A binder for this site has to cover a greasy patch of leucine, valine and aromatic side chains while accommodating the arginines, lysine and aspartates around it. The target is a putative ECF-subfamily RNA polymerase sigma factor from Frankia, and the starting design is a three-helix minibinder of 66 residues.

Target sequence: MSGLPERSRALSFPSVWPSEVEKLFDDNAARLRGYLLSVGCPEPDVDDVIQDSILIVARRYASLDRPEMVRTYWYRIASRLAWKLLKERRDRSLPGDPADYLQALPDPVEGAVDPDGRQAALALVHRLPLRQRQVLWLRVVVGFGEAETAEVLQISVGTVKSQFSDAKKNLRKFVEGSGETREEGTN

Starting binder: METIKEIFKEFLERVKEILKEDSSSSSSSSSRKLAEVLFSLLVSFLSDYEGFDEEEVRRIFDAFLD

The two are predicted to dock like this:
């Protein structure tokens, strides 16, 4: 017990969280876990990131100016914590391109049959550069708009737009095997 | 259940935007393959939710694409 009052208070009062924060957790924890794993948060750390970030949300919930934005707030806090962990790993032992760590995500279905092409789809997404993959997951899987995505990632809306456009173009190339139609290559 | 429906509704809105962009320049086959990749990603997360009916979600998605 490090002496952080929030952790001690949270451990002492598991039932004191606002019901809206409990609903937020129940409704979003799986998508947040998937997002964190997709951006390279190590699986042993993911639950700690989720727990630490939801505690921050629960502490701050009553003082939020826009409680309807609490999901965006949670994802921003969680993303920030995950990047802190990735930065620590990068500073100690990153042997090459930082994106390579994110491509080495755990195989959730090692040896499993791929009946609907889910593993093939995940492999295509993992070929995207990190920022494109982050934007793709937040915009499509989590369902954030451009402004919410920009807030989570702490980048401009213009960057979200361009990264999302590039992610879609790259995925189209990947799904066609050669990457693109001949018309796109004429210019 | 209600959460799954909301997540899926948001997903369909995003796919609708993607398909709208594709009507301007891309082949319809490439657009369908992209939508299938995105659907597979969504299903991979929703499978952890109790009450998730992948076959029902697939039927709605297929009808939406057509």

All structures and binding effects here are computed, and only experiment could confirm them. Each mutant is built on and compared with the best design so far, called the reference.

## Mutant 1: E21R and F45H

The binder's Glu21, in helix 1, forms a salt bridge with target Lys168, and Phe45, in helix 2, packs against target Gly34, Trp137 and Val141. The change is predicted to be neutral, so the reference stays. His45 keeps the same partners, while Arg21 finds none. Neither the salt bridge nor this particular ring seems essential.

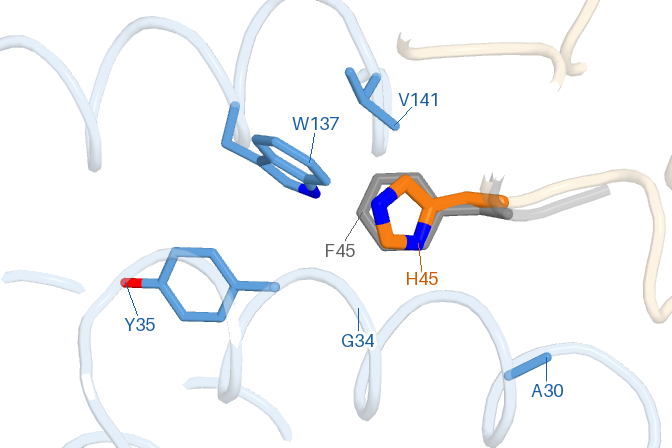
F45H beside target Ala30, Gly34, Tyr35, Trp137 and Val141, with the old side chain gray, the new one orange and the target blue. Only one of the repeated predictions is pictured each time, with dashes for its possible hydrogen bonds; some don't hold up in repeat predictions, and the text doesn't count them.

## Mutant 2: S26H and S31N

Binder Ser26, in a loop, grazes target Arg172, and Ser31, in helix 2, has no lasting contact. Predicted affinity improves, and both substitutions are kept. His26 packs against Arg172, Asn31 hydrogen-bonds to it, and binder Asp22 gains a salt bridge with target Lys168. The longer side chains probably reach an arginine that the serines could not hold.

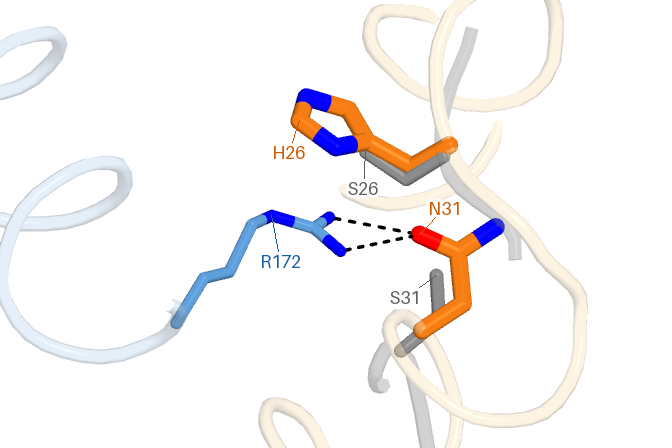
S26H and S31N with target Arg172.

## Mutant 3: S40G

Ser40, in binder helix 2, lies in light contact with target Asp116, Gly117, Arg118 and Ala121. The mutant is modelled as tighter and becomes the reference. Gly40 touches these residues just as lightly, but binder Leu34, Val37 and Phe39 gain packing on target Lys168, Ala121 and Asp116, respectively, while Ser44 loses Arg118. Removing the side chain may let the helix settle more snugly.

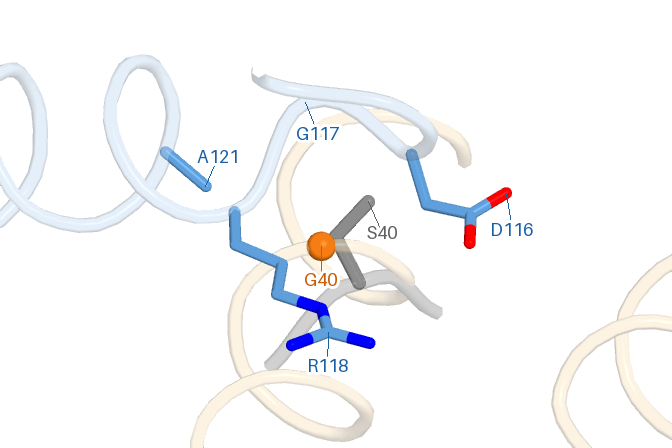
S40G opposite target Asp116, Gly117, Arg118 and Ala121.

## Mutant 4: R14Y and L41A

Binder Arg14, in helix 1, hydrogen-bonds to the backbone of target Arg139, despite their like charges, and rests on Gly143. Leu41, in helix 2, sits among target Val125, Leu136, Trp137 and Val141. This mutant is predicted to bind far worse and is discarded. It has no reliable docked position, so no new contacts can be read. Alanine probably leaves a hydrophobic cavity, but tyrosine may share the blame.

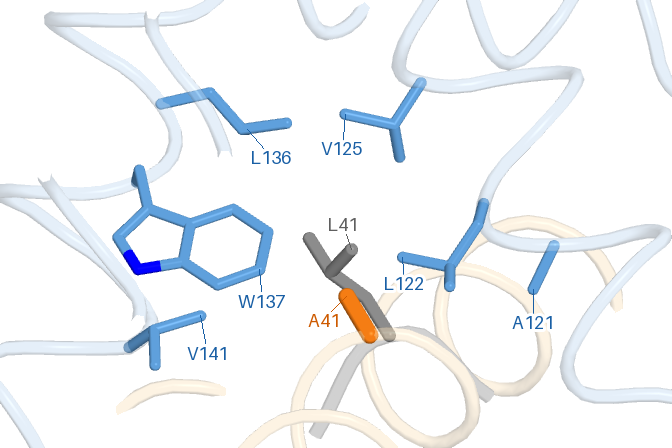
L41A among target Ala121, Leu122, Val125, Leu136, Trp137 and Val141.

## Mutant 5: L19R and S23A

Neither Leu19 nor Ser23, both in binder helix 1, holds on to the target. The prediction is an improvement, and the pair is carried forward. The new residues make no contact either, though binder Arg14 gains packing on target Arg139 and Val37 on Leu124. The contacts offer no direct explanation; alanine's preference for helices might contribute.

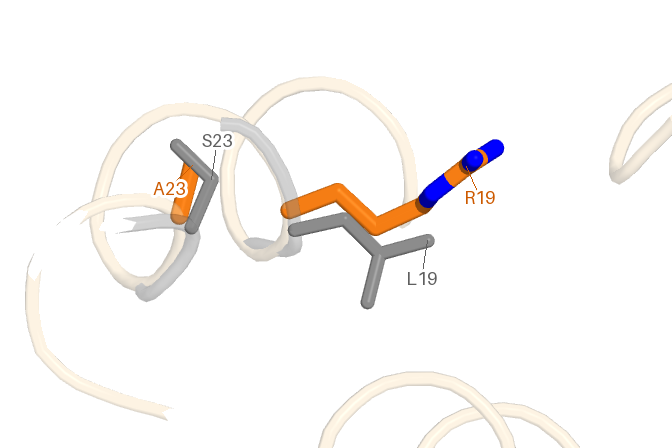
L19R and S23A, with no target residue near enough to draw.

## Mutant 6: L38F and F45V

In binder helix 2, Leu38 packs on target Val140, and Phe45 now touches Ala30, Arg31, Gly34, Trp137 and Val141. With these substitutions the binder is expected to bind more strongly, giving a new reference. Phe38 reaches Leu136 as well as Val140, while Val45 keeps Ala30, Arg31 and Trp137. Between them, Leu41 gains target Ala121 and Leu122, although binder Glu10 and Arg14 lose some contacts. Redistributing the bulk may seat the helix better, but neither substitution can be credited alone.

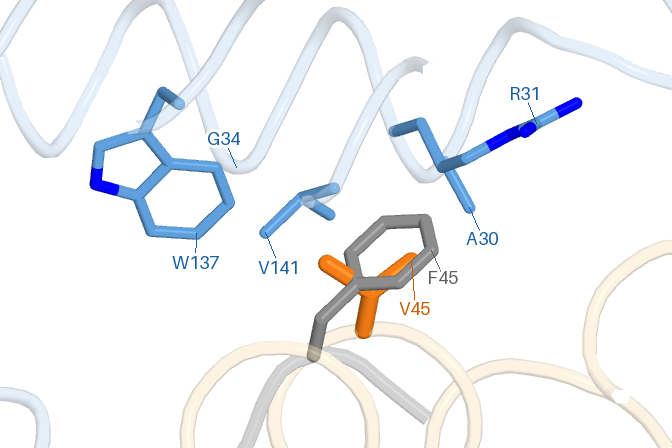
F45V with target Ala30, Arg31, Gly34, Trp137 and Val141.

## Mutant 7: L42M

Leu42, in binder helix 2, only brushes target Val141. The model suggests a neutral change, and leucine stays. Met42 does pack against Val141, but ordering a flexible side chain may cost about what the contact returns.

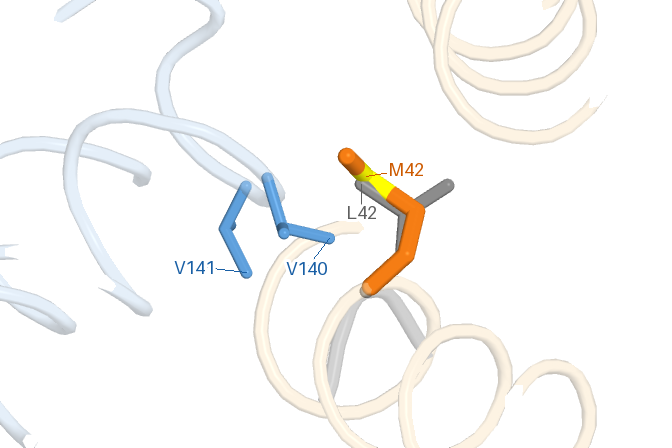
L42M near target Val140 and Val141.

## Mutant 8: F11L and N31S

Phe11, in binder helix 1, rests on target Val140, and Asn31 hydrogen-bonds to target Arg172. Predicted affinity falls sharply, so both substitutions are dropped. Leu11 touches Val141 instead, and Ser31 loses the hydrogen bond. Binder Arg14 and Val37 also let go of target Gly143 and Leu171. Shortening side chains at separate anchor points probably loosens the interface, though their shares are unknown.

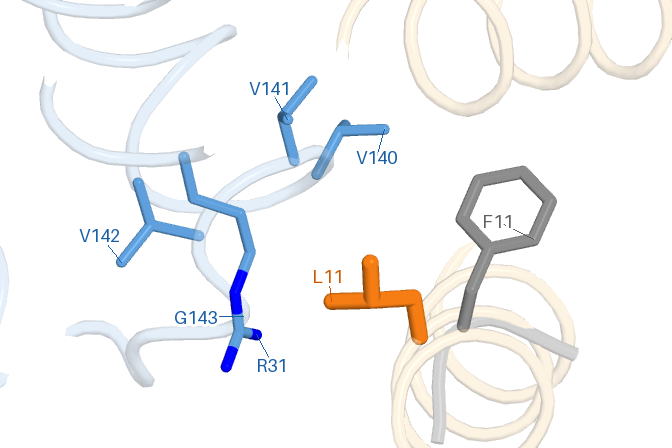
F11L beside target Arg31, Val140, Val141, Val142 and Gly143.

## Mutant 9: E2M and E54A

Binder Glu2, in helix 1, has no stable partner. Glu54, in helix 3, forms a salt bridge with target Arg118 but also presses against the like-charged Asp116. The mutant is modelled as on par with the reference, which stands. Met2 packs on target Asp27 and makes a backbone hydrogen bond with it, while Ala54 only skims Asp116. Losing an attraction and a repulsion together may roughly balance.

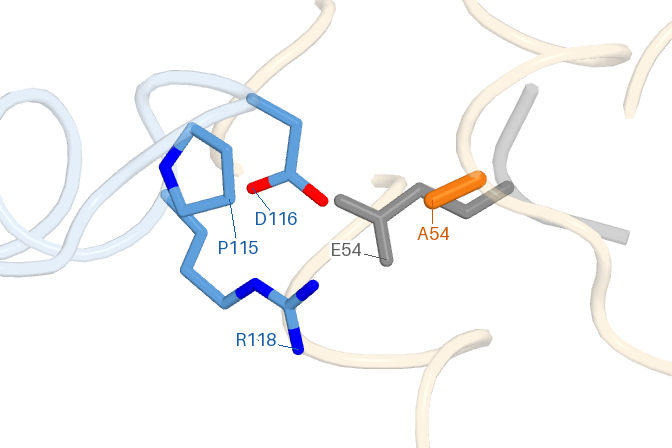
E54A near target Pro115, Asp116 and Arg118.

## Mutant 10: S28P and S47P

At opposite ends of binder helix 2, Ser28 is free of the target and Ser47 hydrogen-bonds to target Arg118. This mutant is predicted to bind much worse and is set aside. Neither proline makes a lasting contact, and the binder shifts, with its Ile7, Phe11 and Arg14 leaving target Arg31, Val140 and Gly143. Proline lacks both serine's hydroxyl and a backbone NH, so a distorted helix may compound the lost bond.

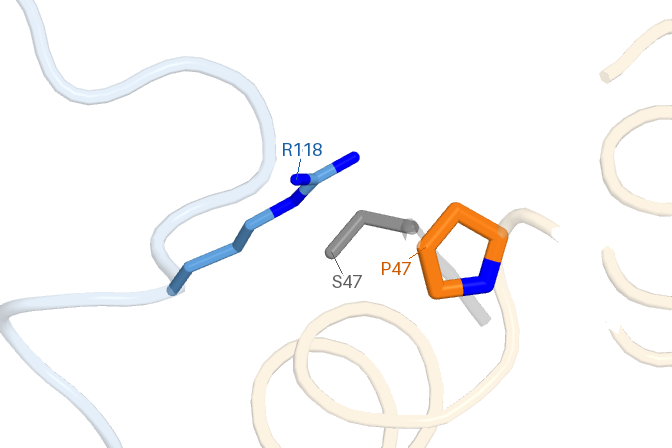
S47P with target Arg118.

## Mutant 11: V43L

Val43, in binder helix 2, is just within reach of target Asp116 and Arg118. The predicted effect is neutral, and the reference is unchanged. Leu43 packs on Asp116, and binder Glu10 regains a salt bridge with target Arg31. Extra hydrocarbon against a charged rim probably earns little.

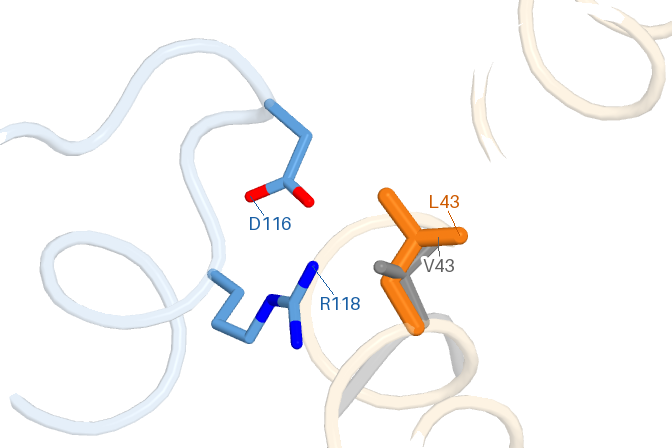
V43L beside target Asp116 and Arg118.

## Mutant 12: M1S and E2M

Met1 and Glu2, at the binder's N-terminus, make no persistent target contact. So edited, the binder is expected to bind about as strongly, and neither substitution is kept. Both new residues stay clear of the target, so the contact Met2 made in mutant 9 looks unreliable.

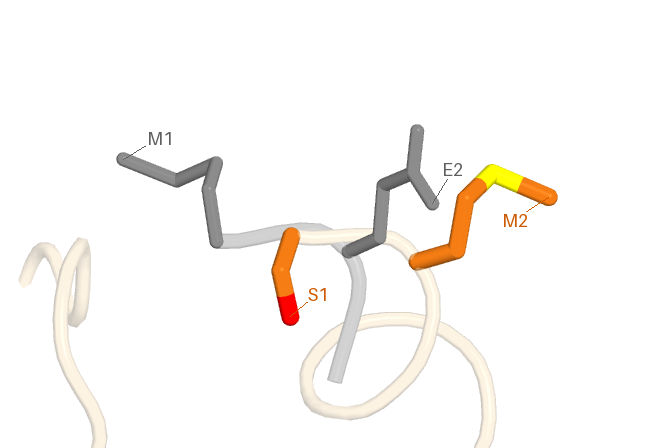
M1S and E2M, with no target residue close enough to show.

## Mutant 13: T3I and R14K

In binder helix 1, Thr3 hydrogen-bonds to target Asp27. Arg14 now bonds to the backbone of target Val140 and Val141, rests on Gly143 and lies near the like-charged Arg31. This is probably neutral by prediction, and the reference holds. Ile3 packs on Asp27, Lys14 packs on Gly143 and the positive Arg139, and binder Glu10 pairs with Arg31. These contacts may offset the lost hydrogen bonds.

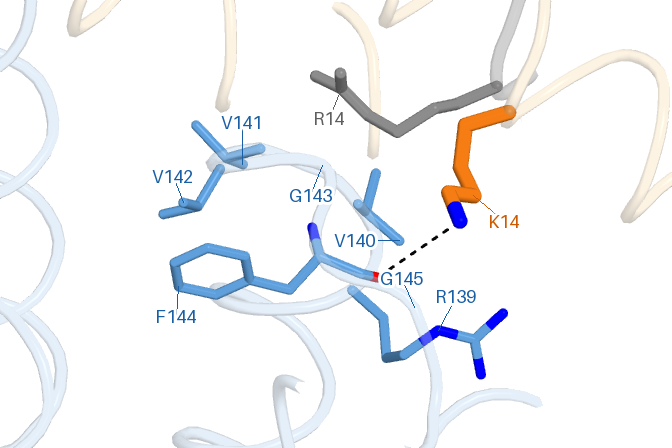
R14K beside target Arg139 through Gly145.

## Mutant 14: S24P

Ser24, in the loop after binder helix 1, does not engage the target. Predicted affinity is maintained, and serine stays. Pro24 makes no contact either, and this loop presumably accommodates proline more easily than a helix would.

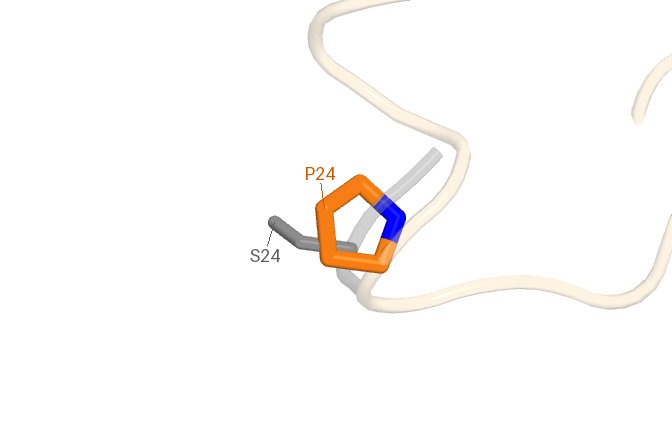
S24P, with no target residue in drawing range.

## Mutant 15: M1S and E10R

Binder Met1 has no target partner, and Glu10, in helix 1, only grazes target Arg31. The mutant is modelled as comparable to the reference and is not adopted. Neither new residue holds a contact, and binder Glu54 loses its salt bridge with target Arg118. The tolerated charge reversal suggests that Glu10 contributes little.

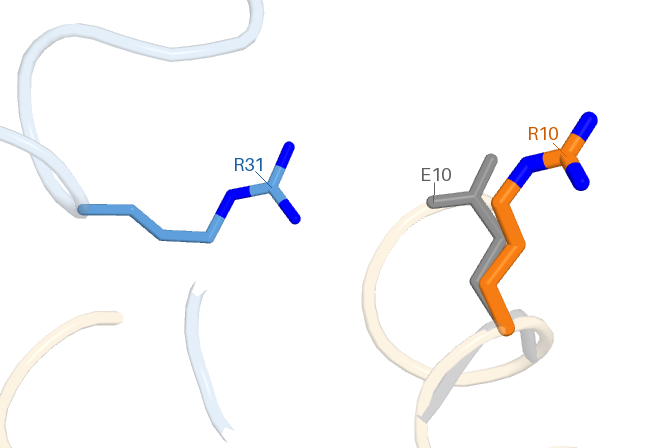
E10R near target Arg31.

## What the predictions favor

The best design is mutant 6, carrying L19R, S23A, S26H, S31N, L38F, S40G and F45V. It is predicted to bind far better than the start, with a confidently modelled interface.

Final binder: METIKEIFKEFLERVKEIRKEDASSHSSSSNRKLAEVFFGLLVSVLSDYEGFDEEEVRRIFDAFLD

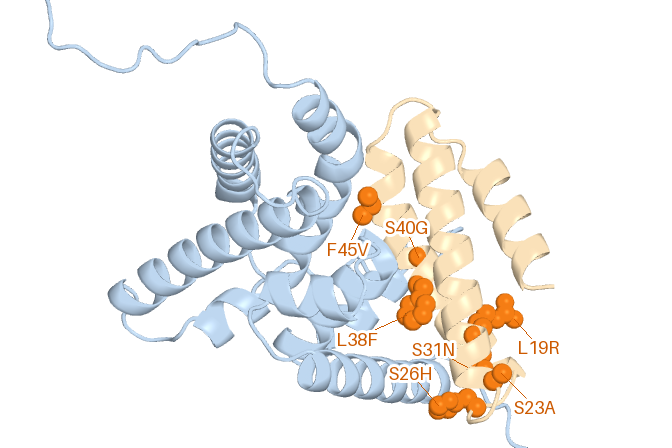
The final complex, with the target pale blue, the binder pale orange and side chains that differ from the start as orange spheres.

The predictions favor a hydrophobic face on binder helix 2, with Leu41 against target Ala121, Leu122, Val125, Trp137 and Val141, flanked by Leu34 and Val37 on target Leu171. They favor an aromatic at binder position 38 paired with a smaller side chain at 45, and glycine over serine at 40. Helix 1 adds Phe11 on target Val140 and a long basic residue, arginine or lysine, at 14.

Around this core, target Arg172 is best served by polar partners long enough to reach it: binder Asp22, His26 and Asn31. Binder Ser47 supplies a hydrogen bond to target Arg118, whereas the salt bridges from Glu10, Glu21 and Glu54 appear negotiable, and extra packing at 42 or 43 brings no predicted gain. Avoid shrinking binder positions 11, 31 or 41, putting tyrosine at 14, or placing prolines in helix 2, bearing in mind that each of these warnings comes from a paired substitution.